Client: Which surface of the target does this minibinder cover?

Consultant: The target is a disease resistance protein from Sesamum, possibly a single domain of it. The 64-residue binder covers a strand near its N-terminus, the loops at either end of that strand, and part of a nearby helix. All structures and binding outcomes here are computer predictions, not measurements.

Client: Here is the target: MLHSLNKLSLENSRLQWEDITTKIGSLPLLQVPKLFNDAVIGPRWETVEGQFCRLTFPRIFGIDDLEYWTVAESSHFPCLKHLDLVEVCKLKKIPPSFGEIQTLEWIKLNDCSDSAVVSTKEIAEQQEEFGNQDFLVQVYIYGEPNYKLKSLASHNFRIF

And the starting binder, our first baseline: RKIIASFEFDPDSENPIEEALELAFSLLGDFIKGFSAEISSDENQTIIHMSNGEDEIIVYIRKT

Folding the sequences together gives this model.
């Protein structure tokens, strides 16, 4: 059992999301996982409670297959502060439960789907409703963002 | 195929190379069967290079 790993990065390993949840999610001190360039394949990622117990800042770059990320309760990520998604193009929604994660400080989306961007606006609204005044979403879009996306901008939801 | 893994361990870690190998084997066990391995180290990191002549896995191991 691994007890001391705090950061990892994987490229081209082509793992299944089930491997991530069970084998990476069980690492007790892991804070900063980076998954990129075919590190993980498959359309669905479902987390379970009791894993990722120290995860602070997951970074997911260029993971082409992920469509559905299911996080049933905010307690699945008890220490989560930051989320950075780059070129996660098929992901339809950021899990709505992230609106209840009180430790969450910011989400950054770069070249993600329009539906993921819209879903993150809903998270920002919920975070503000729960009193998290410092929460911020930053969205970076390749090319010209459409009018509907531009209309989502607010004090805690910025589009670049 | 070339797989790259980078692992950063707690400064107090006693056996980071053993932990890294156990994780790599847990994640990729069937794939790395029959691979040869070379280990090299410098002041900053240890590198484990595993290969069967066609595919390779490079594991970087550091303490933070």
């Amino acid at each position: 059992m691994l007890h001391s790993l705090n950061k990892l990065s994987l490229e081209n390993s082509r793992l299944q999301w089930e491997d991530i949840t069970t084998k990476i999610g069980s690492l007790p001190l892991l804070q900063v996982p980076k998954l990129f360039n075919d590190a993980v394949i498959g359309p669905r990622w479902e987390t379970v409670e009791g894993q990722f117990c120290r995860l602070t800042f997951p970074r997911i770059f260029g993971i082409d297959d992920l469509e559905y990320w299911t996080v049933a309760e905010s307690s699945h990520f008890p220490c989560l502060k930051h989320l950075d998604l780059v070129e996660v193009c098929k992901l339809k929604k950021i899990p709505p439960s992230f609106g209840e994660i009180q430790t969450l400080e910011w989400i950054k989306l770069n070249d993600c789907s329009d539906s993921a961007v819209v879903s993150t606006k809903e998270i920002a609204e919920q975070q503000e409703e729960f009193g998290n005044q410092d929460f911020l979403v930053q969205v970076y879009i390749y090319g010209e963002p459409n009018y509907k996306l531009k209309s989502l901008a607010s004090h805690n939801f910025r589009i670049f | 195929r070339k797989i790259i893994a980078s692992f950063e361990f707690d400064p107090d870690s006693e056996n980071p190379i053993e932990e890294a190998l156990e994780l790599a084997f847990s994640l990729l066990g069937d794939f790395i069967k029959g691979f040869s391995a070379e280990i090299s180290s410098d002041e900053n990191q240890t590198i484990i290079h595993m290969s069967n002549g066609e595919d390779e896995i490079i594991v970087y191991i550091r303490k933070t």

Binder Phe9, in the first strand, rests against target Ser4 and Leu5. Should I worry that F9I might wreck binding?

Consultant: Yes, binding is predicted to worsen sharply. Ile9 still meets target Leu5 but loses Ser4. A shorter, branched side chain probably cannot fill the space the flat ring occupies.

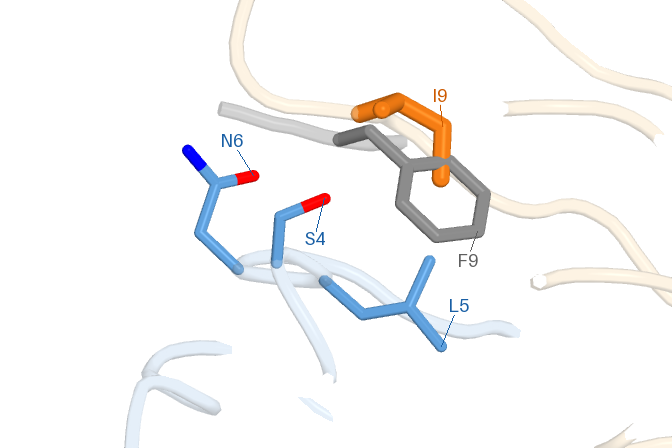
F9I beside target Ser4, Leu5 and Asn6, with the old side chain gray, the new one orange and target residues blue. Each close-up shows one of several predicted models, with close polar atoms joined by dashes; the text follows the consensus of the predictions, so the two can differ.

Client: Binder Ala5, in the same strand, only grazes target Ser9 and Leu10. Is A5G an upgrade over the baseline?

Consultant: No, it's a large predicted downgrade, and the mutant has no reliable placement on the target. Glycine removes a methyl group and loosens the backbone, which may unsettle the strand that pairs with the target.

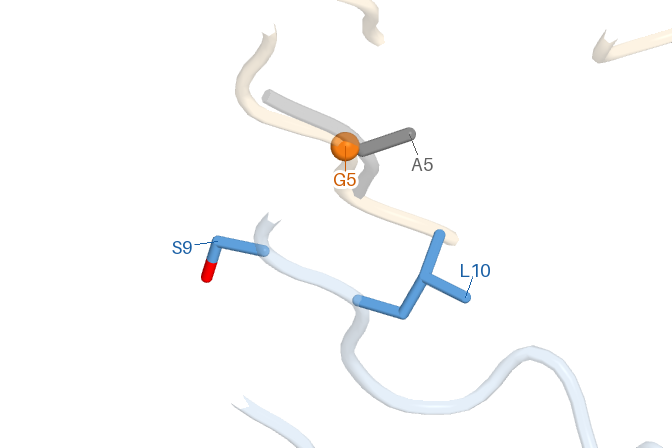
A5G with target Ser9 and Leu10.

Client: Binder Asp10, in the following loop, shares a backbone hydrogen bond with target Ser4. What happens if we go with D10P?

Consultant: Predicted binding improves, and this mutant becomes the baseline. Pro10 lies against target Ser4 without that hydrogen bond. Its ring restricts the backbone, so it may hold the loop in a shape that suits the target.

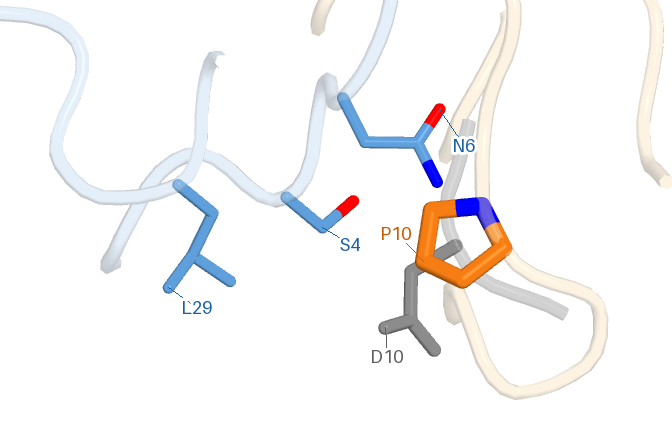
D10P with target Ser4, Asn6 and Leu29.

Client: Binder Ile47, in the third strand, and Thr64, at the tail, make no lasting target contact. Tell me whether I47V/T64S leaves binding better or worse.

Consultant: Neither; computed binding looks about equal, so the baseline stays. The new residues don't engage the target either, which probably explains why these conservative changes matter little.

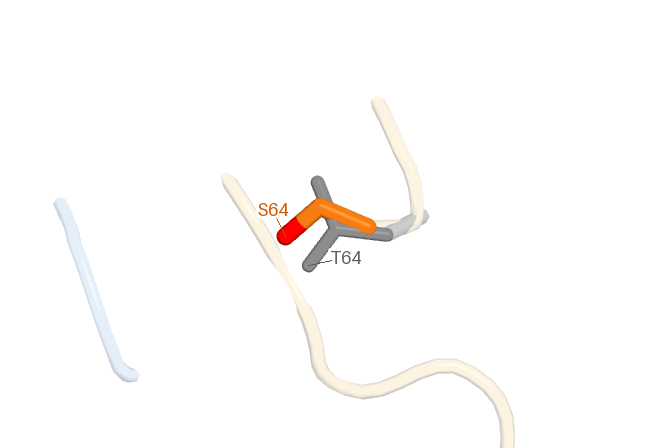
T64S, with no target residue near enough to show.

Client: Binder Asn15, in a loop, has no regular partner on the target, while Leu28, in the first helix, brushes target Ser13 and Leu15. I'm worried N15Q/L28P might wreck binding. Should I be?

Consultant: Yes, it is predicted to be far weaker. Gln15 skims target Leu2, and Pro28 sits against target Leu15 and Asp19. The interface shifts too: binder Arg1 leaves target Asn12 and Arg14, binder Glu8 gains a salt bridge to target Lys7, and binder Phe31 meets target Ser13. Proline may distort the helix, though this mutant can't separate the two changes.

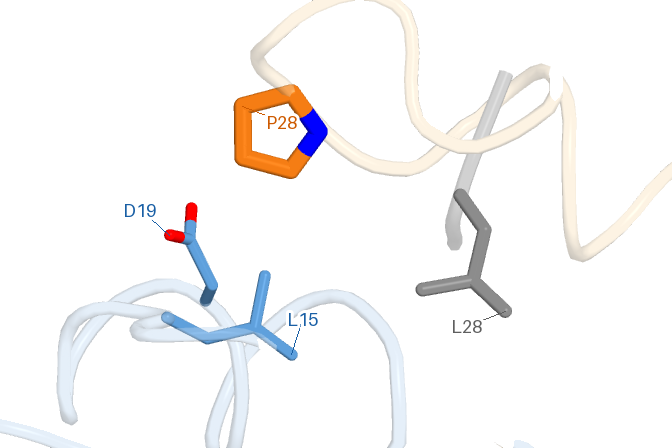
L28P with target Leu15 and Asp19, the old binder overlaid on the new pose.

Client: In that helix, binder Leu23 leans on target Ile24, and Leu28 just reaches target Ser13 and Leu15. Is L23I/L28F an upgrade?

Consultant: Yes, it's a predicted upgrade, and both changes join D10P in the baseline. Ile23 now contacts target Leu27, while Phe28 settles against target Leu10, Ser13 and Leu15. Binder Glu19 also gains a hydrogen bond to the backbone of target Leu5. The larger ring plausibly fills a mostly hydrophobic patch better, but the credit belongs to the pair.

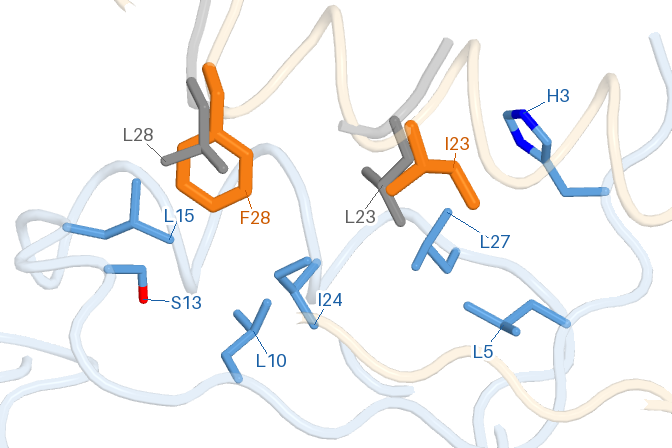
L23I/L28F among target residues including Leu10, Ser13, Leu15, Ile24 and Leu27.

Client: Binder Ser6, in the first strand, pairs backbone to backbone with target Ser9. What does S6R do to binding?

Consultant: Nothing really; the prediction is roughly unchanged, and Ser6 stays. Arg6 keeps the hydrogen bond and adds packing against target Ser9. The backbone pairing seems to be what counts, and either residue supplies it.

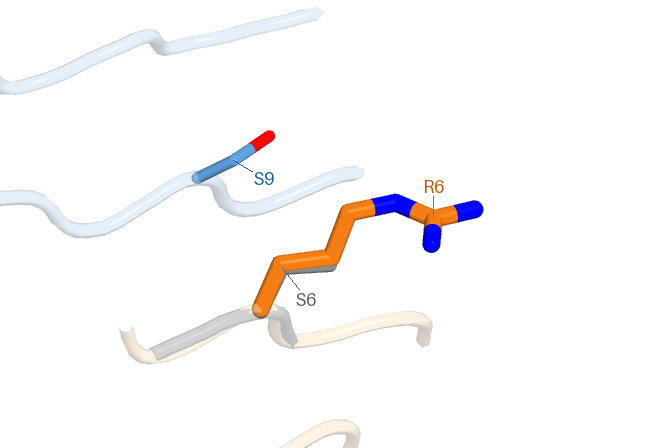
S6R with target Ser9.

Client: Binder Glu18, in the first helix, lacks a stable target contact, while Ser6 pairs with target Ser9. Is binding better or worse with S6R/E18A?

Consultant: Neither; it is modelled as about equal, and neither change is kept. Arg6 again bonds to and rests on target Ser9, and Ala18 finds no steady partner. The negative charge there appears dispensable.

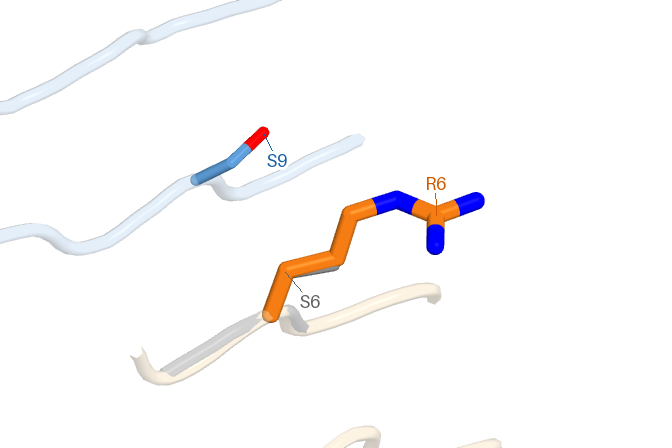
The S6R change of S6R/E18A, with target Ser9.

Client: Binder Ile3, early in the first strand, lies against target Ser13. Should I fear that I3V ruins binding?

Consultant: No, it seems to leave predicted binding alone, and the baseline keeps Ile3. Valine still reaches target Ser13. Both residues are branched and suit strands, so the lost carbon probably does little.

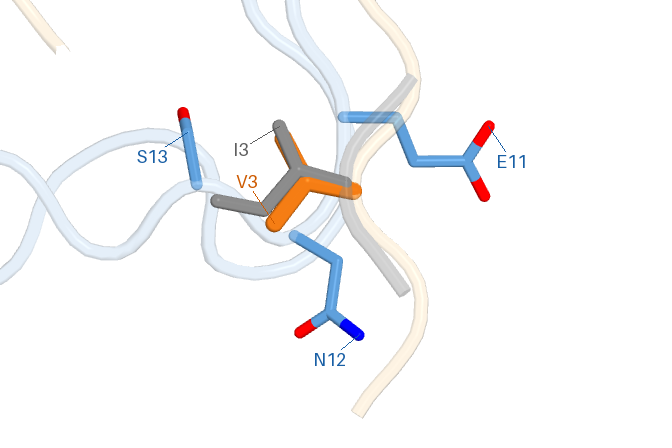
I3V with target Glu11, Asn12 and Ser13.

Client: Binder Lys2, in that strand, hydrogen-bonds through its backbone to target Asn12, and Glu18 has no firm contact. Is K2R/E18A an upgrade?

Consultant: No, it's a predicted sideways move and isn't carried forward. Arg2 keeps the bond, and Ala18 only grazes target Met1. Preserving both the positive charge and the backbone bond at binder position 2 likely leaves little to change.

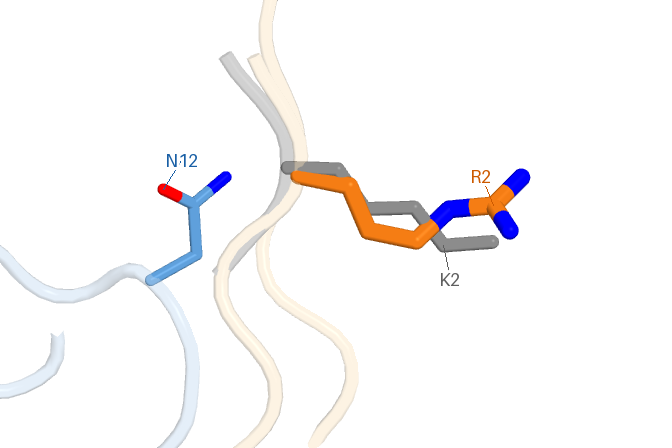
The K2R change of K2R/E18A, with target Asn12.

Client: Binder Ser26, in the first helix, offers a backbone hydrogen bond to target Lys23, and Ser6 pairs with target Ser9. What happens with S6R/S26D?

Consultant: Computed binding is roughly unchanged, so the baseline holds. Both bonds survive, with added packing of Arg6 against target Ser9 and Asp26 against target Lys23. An acid near lysine sounds attractive, but no salt bridge appears.

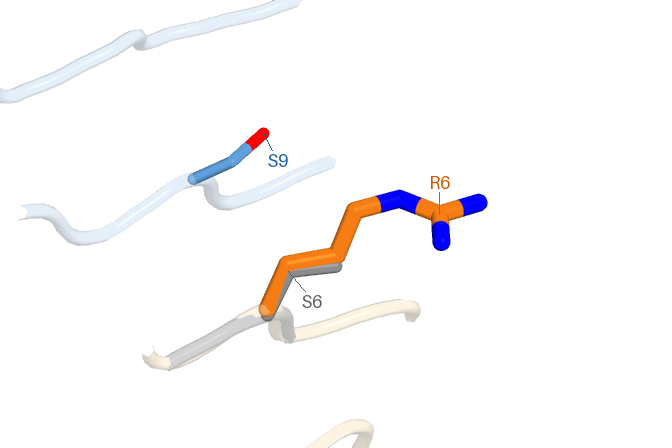
The S6R change of S6R/S26D, with target Ser9.

Client: Binder Thr64, at the tail, has no consistent target contact. Tell me whether T64N binds better or worse than the baseline.

Consultant: Neither; the predictions are about level, and Thr64 remains. Asn64 brushes target Asn6, probably too lightly to matter.

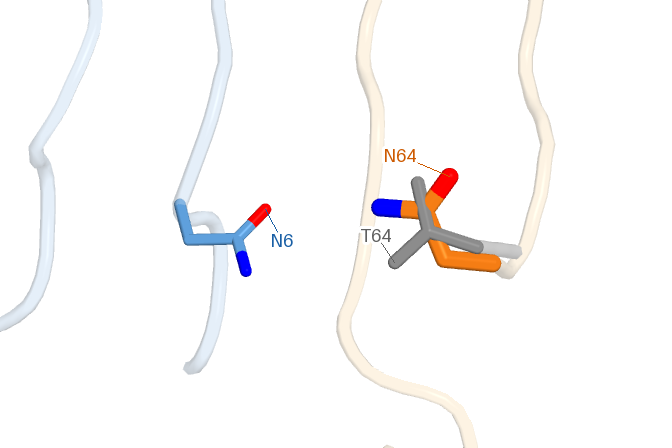
T64N with target Asn6.

Client: Binder Glu19, in the first helix, nestles against target His3 and Ser4. It hydrogen-bonds to that serine's side chain and to the backbone of target Ser4 and Leu5. Should I worry about E19Y?

Consultant: Yes, binding is predicted to worsen, so Glu19 stays. Tyr19 hydrogen-bonds to target His3 and contacts both it and target Leu5, while binder Pro10 picks up target Asn6. But the original hydrogen bonds are gone. A carboxylate can accept several at once, which tyrosine's hydroxyl probably cannot match in this loop.

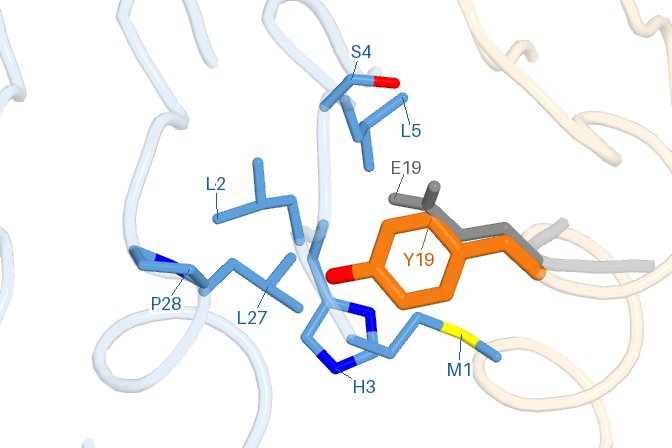
E19Y among target residues including His3, Ser4 and Leu5.

Client: Back to binder Lys2 and its backbone bond to target Asn12. Is K2R alone an upgrade?

Consultant: No, it's a sideways move in the predictions, and Lys2 stays. Arg2 makes the same bond, which apparently works with either basic side chain.

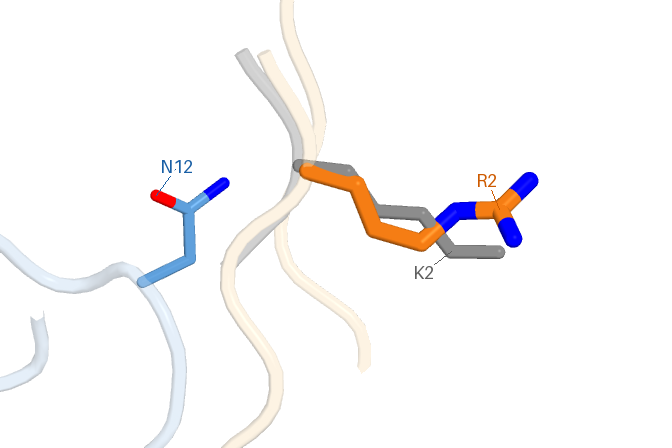
K2R with target Asn12.

Client: Binder Ser6 pairs with target Ser9, and the binder's loop residue Asn15 has no settled contact. What happens if we choose S6R/N15E?

Consultant: Very little; expected binding is about the same, and the baseline stands. Arg6 keeps the pairing and leans on target Ser9, while Glu15 skims target Met1, seemingly too peripheral to help.

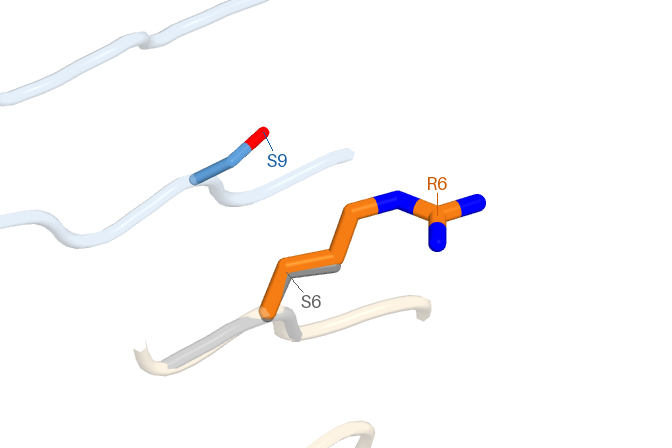
The S6R change of S6R/N15E, with target Ser9.

Client: Binder Ser26 has that backbone bond to target Lys23. Does S26D alone leave binding better or worse?

Consultant: Neither; modelled binding looks about equal, so Ser26 remains. Asp26 retains the bond and also rests against target Lys23. Water around these charged groups may blunt any attraction.

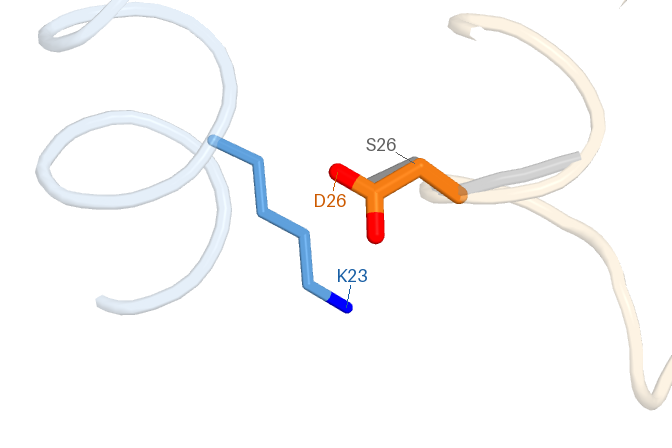
S26D with target Lys23.

Client: Binder Glu19 contacts target His3 and hydrogen-bonds to target Ser4 and Leu5, while its helix neighbour Glu22 just reaches that histidine. I'm worried E19R/E22I might wreck binding. Should I be?

Consultant: Yes, predicted binding drops steeply. Arg19 merely brushes target Leu2, His3 and Ser4. Ile22 contacts target Leu2, and binder Pro10 gains target Asn6. Losing the glutamate's hydrogen bonds is a likely cause, as with E19Y, but E22I may contribute.

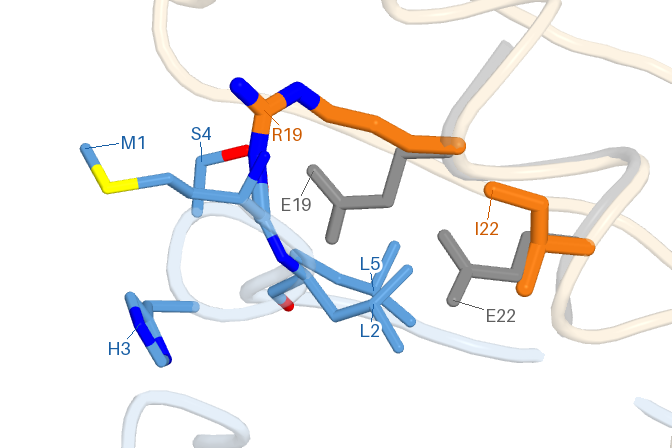
E19R/E22I with target Met1 through Leu5.

Client: Which design comes out best overall?

Consultant: The one carrying D10P/L23I/L28F. It is predicted to bind better than the start, with a confidently modelled interface. Its sequence is: RKIIASFEFPPDSENPIEEALEIAFSLFGDFIKGFSAEISSDENQTIIHMSNGEDEIIVYIRKT

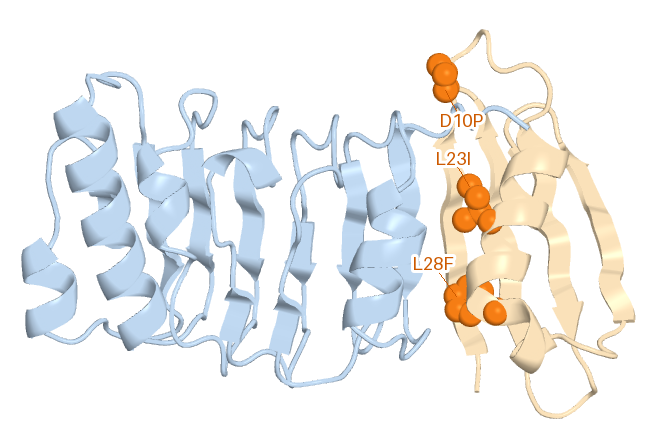
The final complex, with the target pale blue, the binder pale orange and the side chains of D10P/L23I/L28F as orange spheres.

Client: So what does this target want from a binder?

Consultant: The predictions favor a strand that pairs with the target's own: binder Ile4 with target Glu11, binder Ser6 with target Ser9, and binder Glu8 with target Asn6 and Lys7. Binder Phe7 and Phe9 cover target Leu5, with the ring preferred over isoleucine at position 9, and proline suits position 10.

On the binder's helix, they favor Glu19 as a hydrogen-bond acceptor for target Ser4 and Leu5. They also favor hydrophobic side chains further along: Leu27 against target Lys23 and Ile24, and the Ile23 and Phe28 pair against target Leu27, Leu10 and Leu15.

The changes at binder positions 2, 3, 6, 18, 26, 47 and 64 make little predicted difference. The ones to avoid are glycine at 5, isoleucine at 9, tyrosine at 19, and the combinations that put proline at 28 or arginine at 19. New contacts alone don't ensure better predicted binding, especially when they come at the cost of the glutamate's hydrogen bonds.